Editing a minibinder against a MerR-type protein

The target is the HTH merR-type domain-containing protein from Pseudonocardia asaccharolytica.

Target sequence: MERLALIKTLKPLDFTLEQMRELLATVDAVRNDHEDPERTGDLLGKLAMFRAAADSRIEALRAQIQGSETLSQELKSLAASSKRRSSRRRSEDGTGSAALR

Starting binder: SRRFPPSQERFLRAFLREAARQFRRVGDGDDENALRRVPSLINFIKVILRYLSRNPRASSSLLRRAFRLLRAAERRYRRAARRIEEERRR

The two are predicted to dock like this:
């Protein structure tokens, strides 16, 4: 796993610098596993914490996406209503000035 | 006397601080958001507690903070579930 690619992936997850360092160290240690049961258990425990933190942040981001989607739909509806009022008014005023794009 | 090294203590406190921050951002006003977000947050806190419980160097203060946060998150989830169930009966 390339360190730069991992750092870019972690940025939206809002990890601290120390958490990123510890994650990189944990990944390296897993790759160089010494098969000591206590060491392996500690490494797996740290990975579980990082995974759970990422999963929790993912759910927070999904909530933000849903809120943004709702806003986008509301703005679209508002613009459509304004356009209908403008078209109706222009139709009533109709002569000579309607040569537009 | 018997403590985590300073860097490991900061590391664990950072996870608890992050979990607490995410819990505060759930808020009290949106029960559907709470039902969506709080289960993964409860799991995050439980994973922290599991790690601390396996480590004899874990301070009682870290354990108490994690348990308090877990209980608060569980209460928030139960409240959200109860209020949504009450709305469905109308």
């Amino acid at each position: 796993m390339e360190r730069l690619a991992l750092i870019k992936t972690l940025k939206p997850l809002d990890f601290t610098l120390e958490q990123m360092r510890e994650l990189l160290a944990t990944v390296d240690a897993v790759r160089n596993d010494h098969e000591d049961p206590e060491r392996t258990g500690d490494l797996l425990g740290k990975l579980a914490m990082f995974r759970a933190a990422a999963d929790s942040r993912i759910e927070a981001l999904r909530a933000q996406i849903q809120g943004s989607e709702t806003l986008s739909q509301e703005l679209k509806s508002l613009a459509a209503s304004s356009k209908r009022r403008s078209s109706r008014r222009r139709s009533e005023d109709g002569t000579g000035s309607a040569a537009l794009r | 006397s018997r403590r985590f090294p300073p860097s490991q203590e900061r590391f664990l406190r950072a996870f608890l601080r992050e979990a607490a921050r995410q819990f505060r951002r759930v808020g009290d006003g949106d029960d559907e958001n709470a039902l969506r977000r709080v289960p993964s947050l409860i799991n995050f806190i439980k994973v922290i507690l599991r790690y601390l419980s396996r480590n004899p160097r874990a301070s009682s203060s870290l354990l108490r903070r994690a348990f308090r946060l877990l209980r608060a998150a569980e209460r928030r989830y139960r409240r959200a579930a109860r209020r949504i169930e009450e709305e469905r009966r109308r």

Every structure and every change in binding described here is a computed prediction rather than a measurement.

What happens when the binder takes phenylalanine 11 to leucine, alanine 14 to glycine, glutamine 22 to arginine and serine 40 to alanine?

Result: The mutant ranks about the same, so the starting design remains the incumbent, the best so far. Leu11 keeps the target's Glu22 but trades its Phe50 for Lys46. Arg22 hydrogen bonds to the backbone of target Ala53 instead of to Ser56, while Ala40 settles against target Ser56 and Glu59. Gains and losses may cancel.

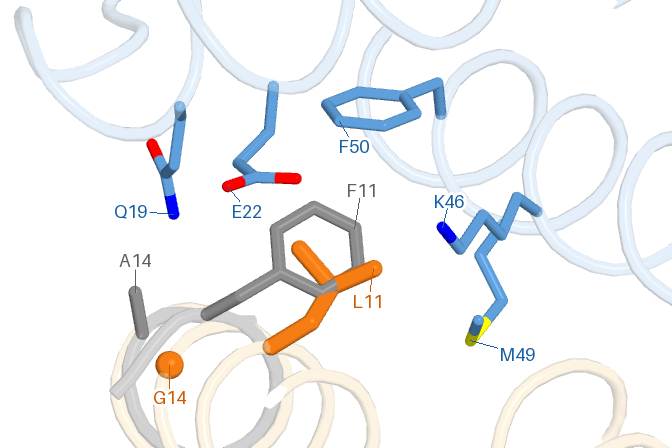
Phenylalanine 11 to leucine and alanine 14 to glycine near target Gln19, Glu22 and Phe50, with old side chains gray, new ones orange and target residues blue. In every panel, a dashed line is a polar contact in that particular model; the text counts only contacts that most of the models share.

What about arginine 10 to serine, leucine 12 to lysine, phenylalanine 15 to leucine and arginine 37 to leucine?

Result: Predicted affinity decreases sharply, and no reliable pose emerges. In the incumbent's first helix, Arg10 forms a salt bridge with target Glu18, Leu12 touches target Met49, and Phe15 covers target Met49, Phe50 and Ala53. Putting a charge beside this nonpolar patch while shrinking its cover is plausibly costly.

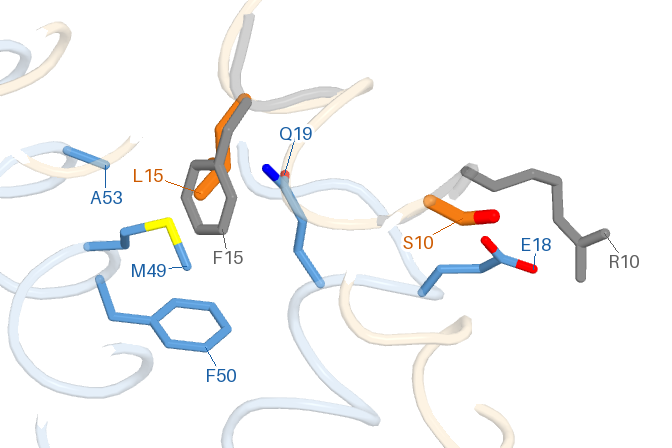
Phenylalanine 15 to leucine and arginine 10 to serine, overlaid on the incumbent's pose near target Glu18, Met49 and Phe50.

How do arginine 10 to asparagine, arginine 37 to alanine, phenylalanine 44 to tyrosine and tyrosine 51 to leucine fare?

Result: This mutant ranks far worse and cannot be placed with confidence. The incumbent's Tyr51, on the second helix, lies across target Gly45, Lys46 and Met49 and hydrogen bonds to Asp42. Leucine has neither the broad ring nor the hydroxyl, though any of the edits could contribute.

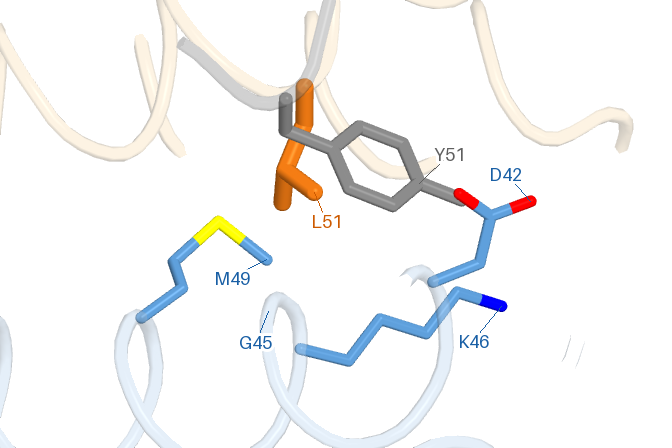
Tyrosine 51 to leucine beside target Asp42, Gly45, Lys46 and Met49.

What follows from arginine 36 to glutamate, asparagine 43 to aspartate, phenylalanine 44 to arginine and arginine 54 to methionine?

Result: A much weaker binder is expected, with no dependable pose. The incumbent's Phe44 rests on target Ala52, Ala53 and Ser56, a surface offering no countercharge for arginine. The edits also remove the side chains that hydrogen bond to target Gln66 (from Arg36) and the backbone of target Gly41 (from Arg54).

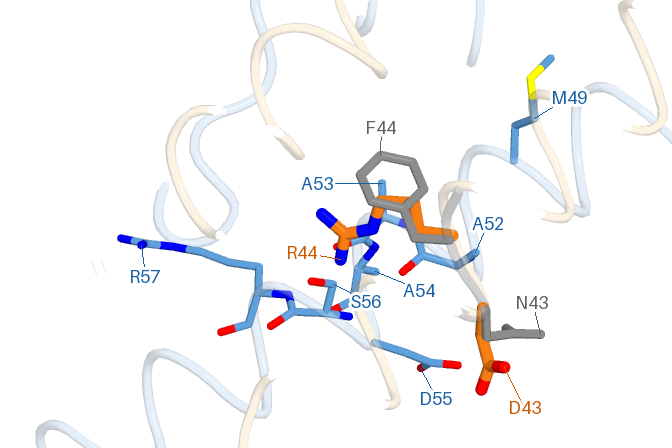
Phenylalanine 44 to arginine and asparagine 43 to aspartate, overlaid on the incumbent's pose near target Ala52, Ala53 and Ser56.

Where do phenylalanine 11 to leucine, alanine 19 to isoleucine, valine 38 to threonine and valine 47 to alanine lead?

Result: Predicted affinity increases, and this mutant becomes the incumbent with all four edits. Leu11 keeps target Phe50, Ala47 keeps target Met49 while releasing Ala48 and Ala52, and Ile19 and Thr38 make no lasting target contact. Smaller side chains might let the helices seat differently, but the contacts do not explain the gain.

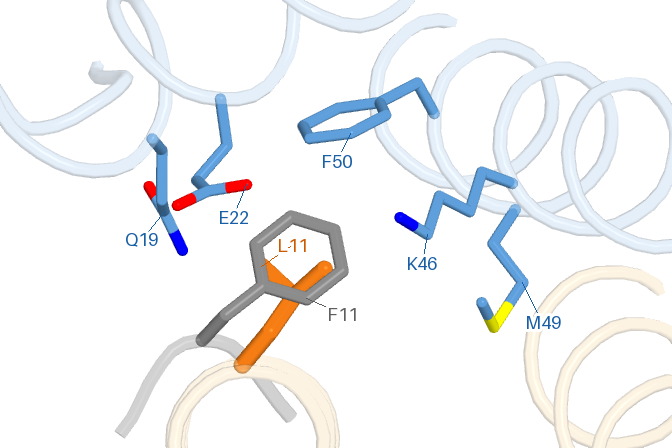
Phenylalanine 11 to leucine near target Glu22, Lys46 and Phe50.

What comes of phenylalanine 15 to isoleucine, arginine 21 to serine, glutamine 22 to methionine and arginine 54 to histidine?

Result: These edits are predicted to diminish binding greatly, leaving the pose uncertain. Isoleucine is nonpolar but may not match the reach of the binder's Phe15 over target Met49 and Phe50. Methionine also cannot reproduce Gln22's hydrogen bond to target Ser56.

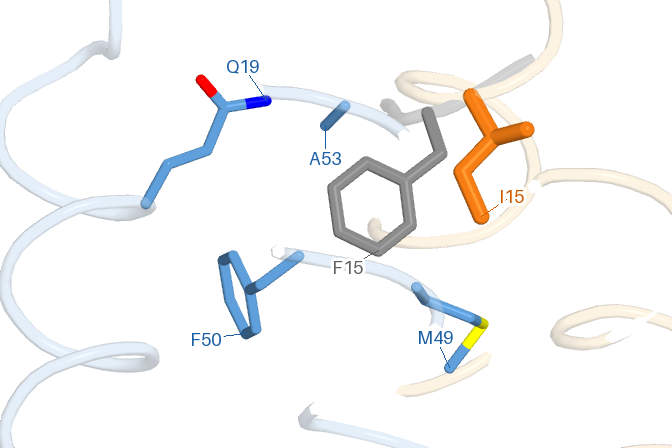
Phenylalanine 15 to isoleucine, overlaid on the incumbent's pose near target Met49 and Phe50.

How does the binder respond to arginine 2 to threonine, glutamate 18 to aspartate, arginine 37 to lysine and asparagine 43 to aspartate?

Result: It ranks worse. The binder's Glu18 sits near the like charge of target Asp14, whereas Asp18 hydrogen bonds to target Gln19. Lys37 shifts from target Ala60 to Ala63, and Asp43 only grazes target Ala52. Nothing here clearly accounts for the decline, and a new hydrogen bond evidently guarantees no gain.

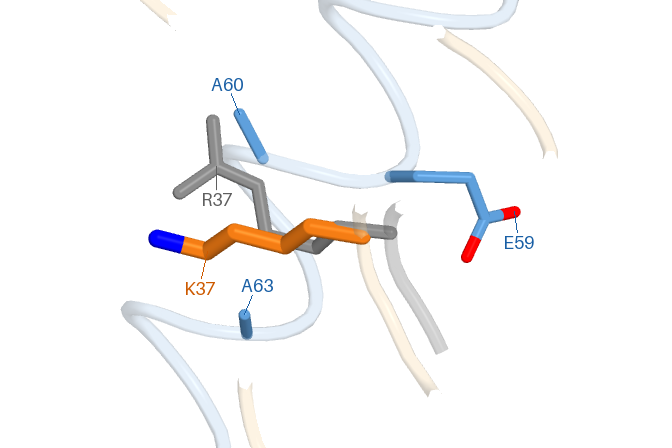
Arginine 37 to lysine beside target Glu59, Ala60 and Ala63.

What do phenylalanine 15 to arginine, glutamate 18 to valine, phenylalanine 44 to leucine and arginine 54 to glutamine do?

Result: Predicted affinity decreases steeply, and the model finds no convincing arrangement. The binder gives up the rings that cover target Met49, Phe50, Ala52 and Ala53, and shortens the side chain resting on target Gly41. Any relief from removing the acid at binder position 18 is probably overwhelmed.

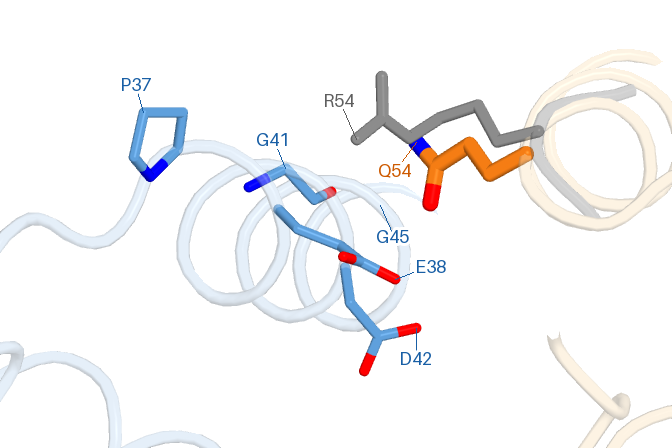
Arginine 54 to glutamine, overlaid on the incumbent's pose near target Glu38, Gly41 and Asp42.

And arginine 10 to histidine, glutamate 18 to leucine, arginine 37 to lysine and serine 40 to glycine?

Result: The mutant is expected to be a far weaker binder, and its placement is unresolved. The incumbent's Ser40 touches target Ser56, and glycine both removes that side chain and tends to loosen a helix. Arg10 now only skims target Glu18, so its contacts say little about the loss.

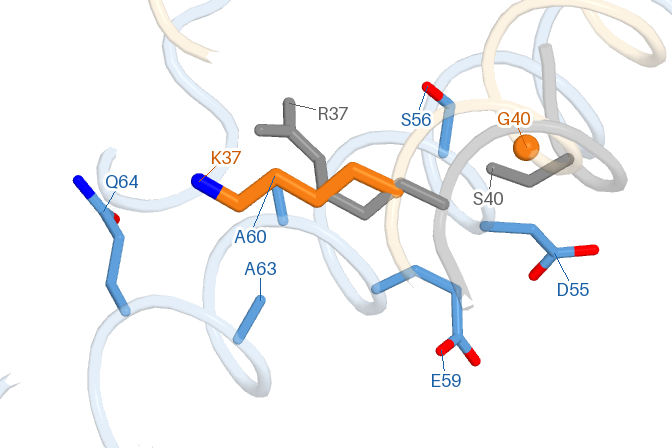
Arginine 37 to lysine and serine 40 to glycine near target Ser56, Glu59 and Ala60.

What is the effect of leucine 12 to tyrosine, asparagine 33 to glutamine, serine 40 to leucine and alanine 47 to glutamine?

Result: Binding is predicted to diminish markedly, with no trustworthy pose. Every replacement is larger. The incumbent's Leu12 and Ala47 both meet target Met49, and its Ser40 meets target Ser56, so crowding, or a polar amide against the methionine, could be responsible.

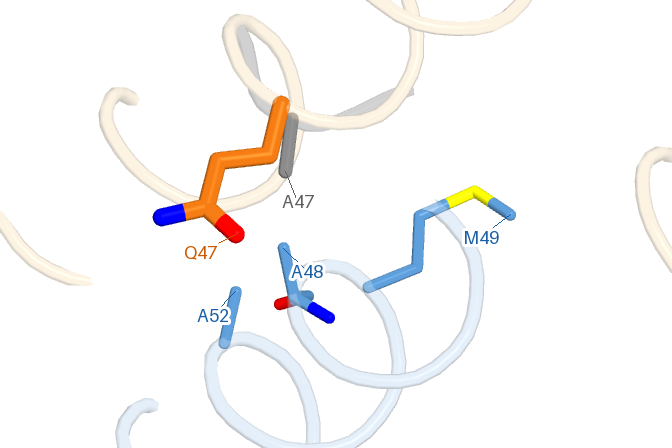
Alanine 47 to glutamine, overlaid on the incumbent's pose near target Ala48, Met49 and Ala52.

What should we expect from glutamine 8 to leucine, arginine 10 to methionine, serine 40 to threonine and tyrosine 51 to arginine?

Result: This combination ranks much worse and yields no credible complex. Arginine could in principle pair with target Asp42, but it lacks the aromatic face that Tyr51 presents to target Gly45, Lys46 and Met49. Threonine also adds a branch where the binder meets target Ser56.

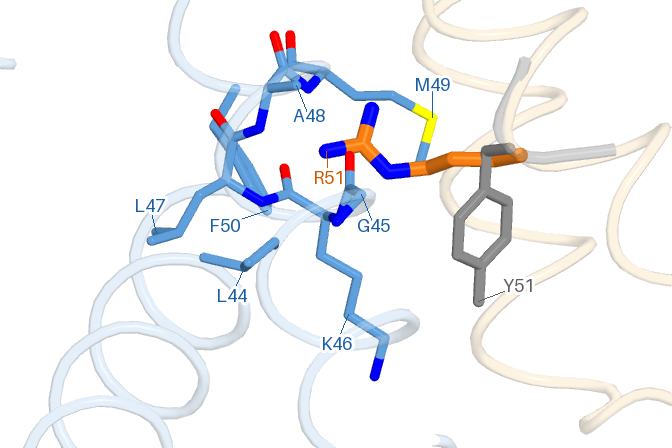
Tyrosine 51 to arginine, overlaid on the incumbent's pose near target Gly45, Lys46 and Met49.

What happens with alanine 14 to glycine, glutamate 18 to methionine, glutamine 22 to arginine and serine 40 to alanine?

Result: The edits are predicted to boost binding, and all pass into the new incumbent. Met18 replaces an acid near target Asp14 with a nonpolar chain against the target's Phe15. Arg22 hydrogen bonds to the backbone of target Leu13 and Ala53 and lies along target Arg57. Ala40 touches target Ser56 and Glu59, while Gly14 stays marginal.

The edits other than Met18 also appear in the first mutant, which ranks level with the start. That points toward Met18, but the background differs too, so the credit remains shared.

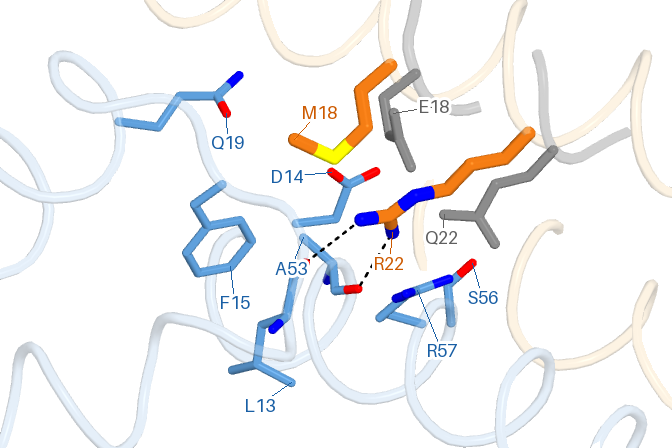
Glutamine 22 to arginine and glutamate 18 to methionine near target Leu13, Asp14, Phe15, Ala53 and Arg57.

How about phenylalanine 15 to tryptophan, phenylalanine 44 to tyrosine, alanine 47 to aspartate and arginine 54 to glutamate?

Result: A far weaker binder is expected, with no settled pose. Aspartate brings a charge against target Met49, and glutamate lands near the target's acidic Glu38 and Asp42. The larger rings may also fit poorly where the incumbent's phenylalanines sit.

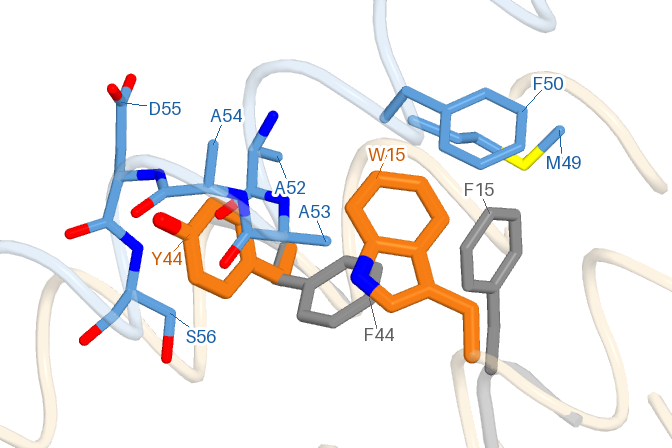
Phenylalanine 15 to tryptophan and phenylalanine 44 to tyrosine, overlaid on the incumbent's pose near target Met49, Phe50, Ala52 and Ala53.

What about phenylalanine 15 to tyrosine, alanine 40 to valine, leucine 41 to methionine and phenylalanine 44 to tyrosine?

Result: Predicted affinity decreases heavily, and the pose is again doubtful. Each tyrosine adds a hydroxyl, which may find no partner around target Met49, Phe50, Ala52 and Ala53. Valine may crowd target Ser56 and Glu59, where alanine fits.

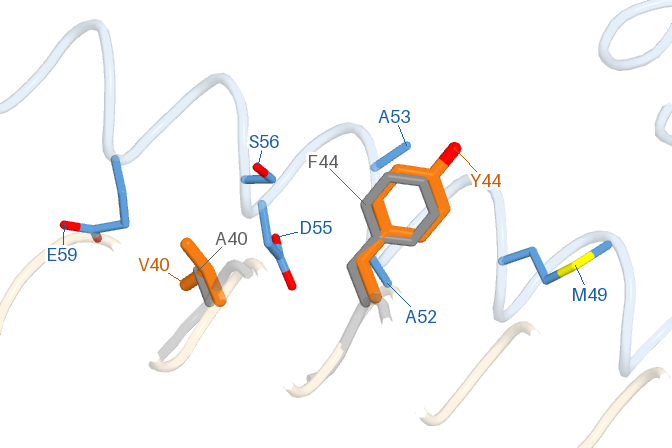
Alanine 40 to valine and phenylalanine 44 to tyrosine near target Ala52, Ala53, Ser56 and Glu59.

Where do glycine 14 to serine, arginine 37 to isoleucine, leucine 41 to glutamine and alanine 47 to isoleucine leave the binder?

Result: It ranks worse than the incumbent. Ser14 gains a hydrogen bond to target Gln19, and Ile47 spreads over target Ala48, Met49 and Ala52. However, Ile37 loses target Ala60 and Ala63, and the unedited Arg22 loses its backbone hydrogen bonds, leaving it near the like charge of target Arg57. Local gains seem to be paid for elsewhere.

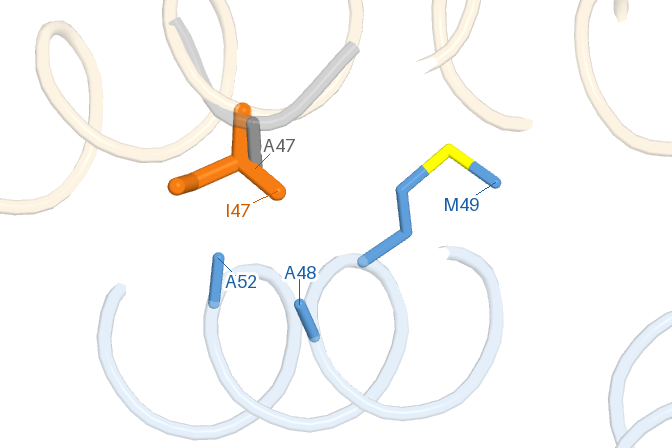
Alanine 47 to isoleucine against target Ala48, Met49 and Ala52.

How do methionine 18 to leucine, leucine 41 to tyrosine, phenylalanine 44 to arginine and tyrosine 51 to phenylalanine compare?

Result: They are predicted to diminish binding severely, and no clear pose survives. Phe51 keeps the ring but cannot hydrogen bond to target Asp42. Because arginine simultaneously replaces the ring on target Ala52 and Ala53, the hydroxyl's own worth stays unknown.

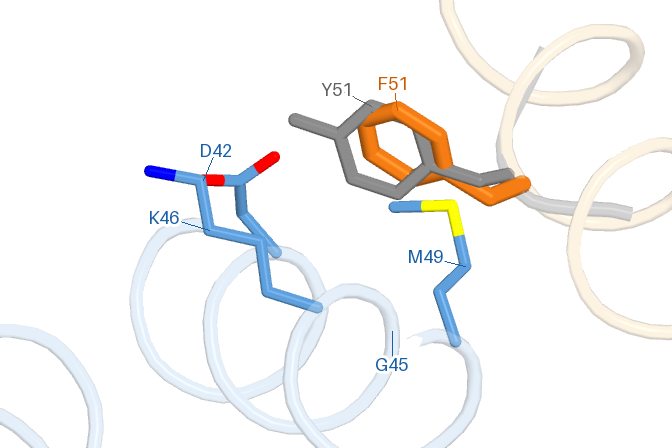
Tyrosine 51 to phenylalanine, overlaid on the incumbent's pose near target Asp42, Gly45, Lys46 and Met49.

What follows from glutamine 8 to glutamate, arginine 25 to alanine, arginine 37 to glutamine and proline 56 to serine?

Result: Predicted affinity is essentially unchanged, and the incumbent stays. Glu8 forms a salt bridge with target Lys46, while Gln37 keeps target Ala60 but loses Ala63. Ala25 and the loop's Ser56 make no persistent contact with the target. Target Asp42 exchanges its hydrogen bond with the binder's Tyr51 for a salt bridge with Arg54, suggesting that these polar contacts can be traded.

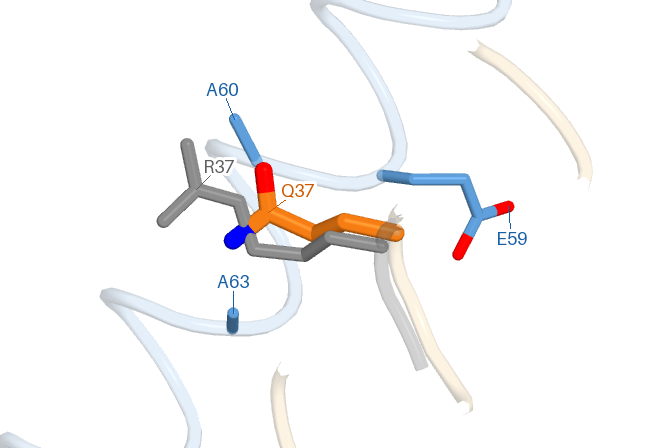
Arginine 37 to glutamine beside target Glu59, Ala60 and Ala63.

The best design overall carries the edits of the fifth and twelfth mutants, ranks better than the start and has a confidently predicted interface.

Final binder: SRRFPPSQERLLRGFLRMIARRFRRVGDGDDENALRRTPALINFIKAILRYLSRNPRASSSLLRRAFRLLRAAERRYRRAARRIEEERRR

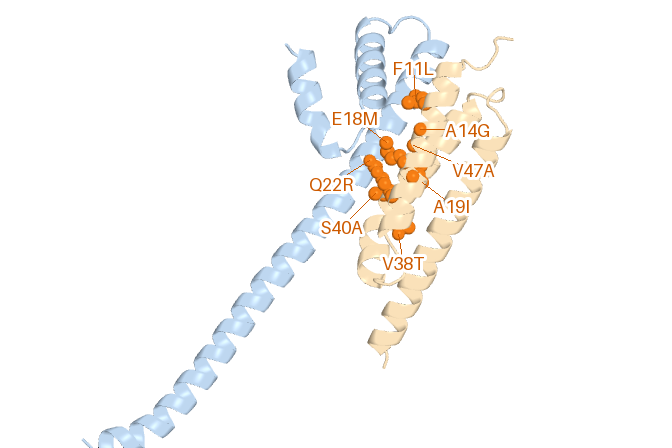
The final complex, with the target pale blue, the binder pale orange and side chains that differ from the start as orange spheres.

What, then, does this target want? The predictions favor nonpolar cover around its Met49, Phe50, Ala52 and Ala53, supplied by the binder's Leu11, Leu12, Phe15, Phe44, Ala47 and Ile48, with Tyr51 extending toward target Asp42. Every mutant replacing the binder's Phe15, Phe44 or Tyr51 ranks far worse. So does every one replacing its Arg10, Leu12 or Arg54, although edits always come in groups and no position is tested alone.

Around that core, the predictions favor small side chains at binder positions 40 and 47, methionine at 18 against the target's Phe15, and arginine at 22 to reach backbone carbonyls. The binder's Arg36 and Arg37 hold the far end, near target Ala60, Ala63 and Gln66. The modelled results argue against charges on the nonpolar patch, resized or hydroxylated rings at binder positions 15 and 44, and either glycine or anything bulkier than serine at 40.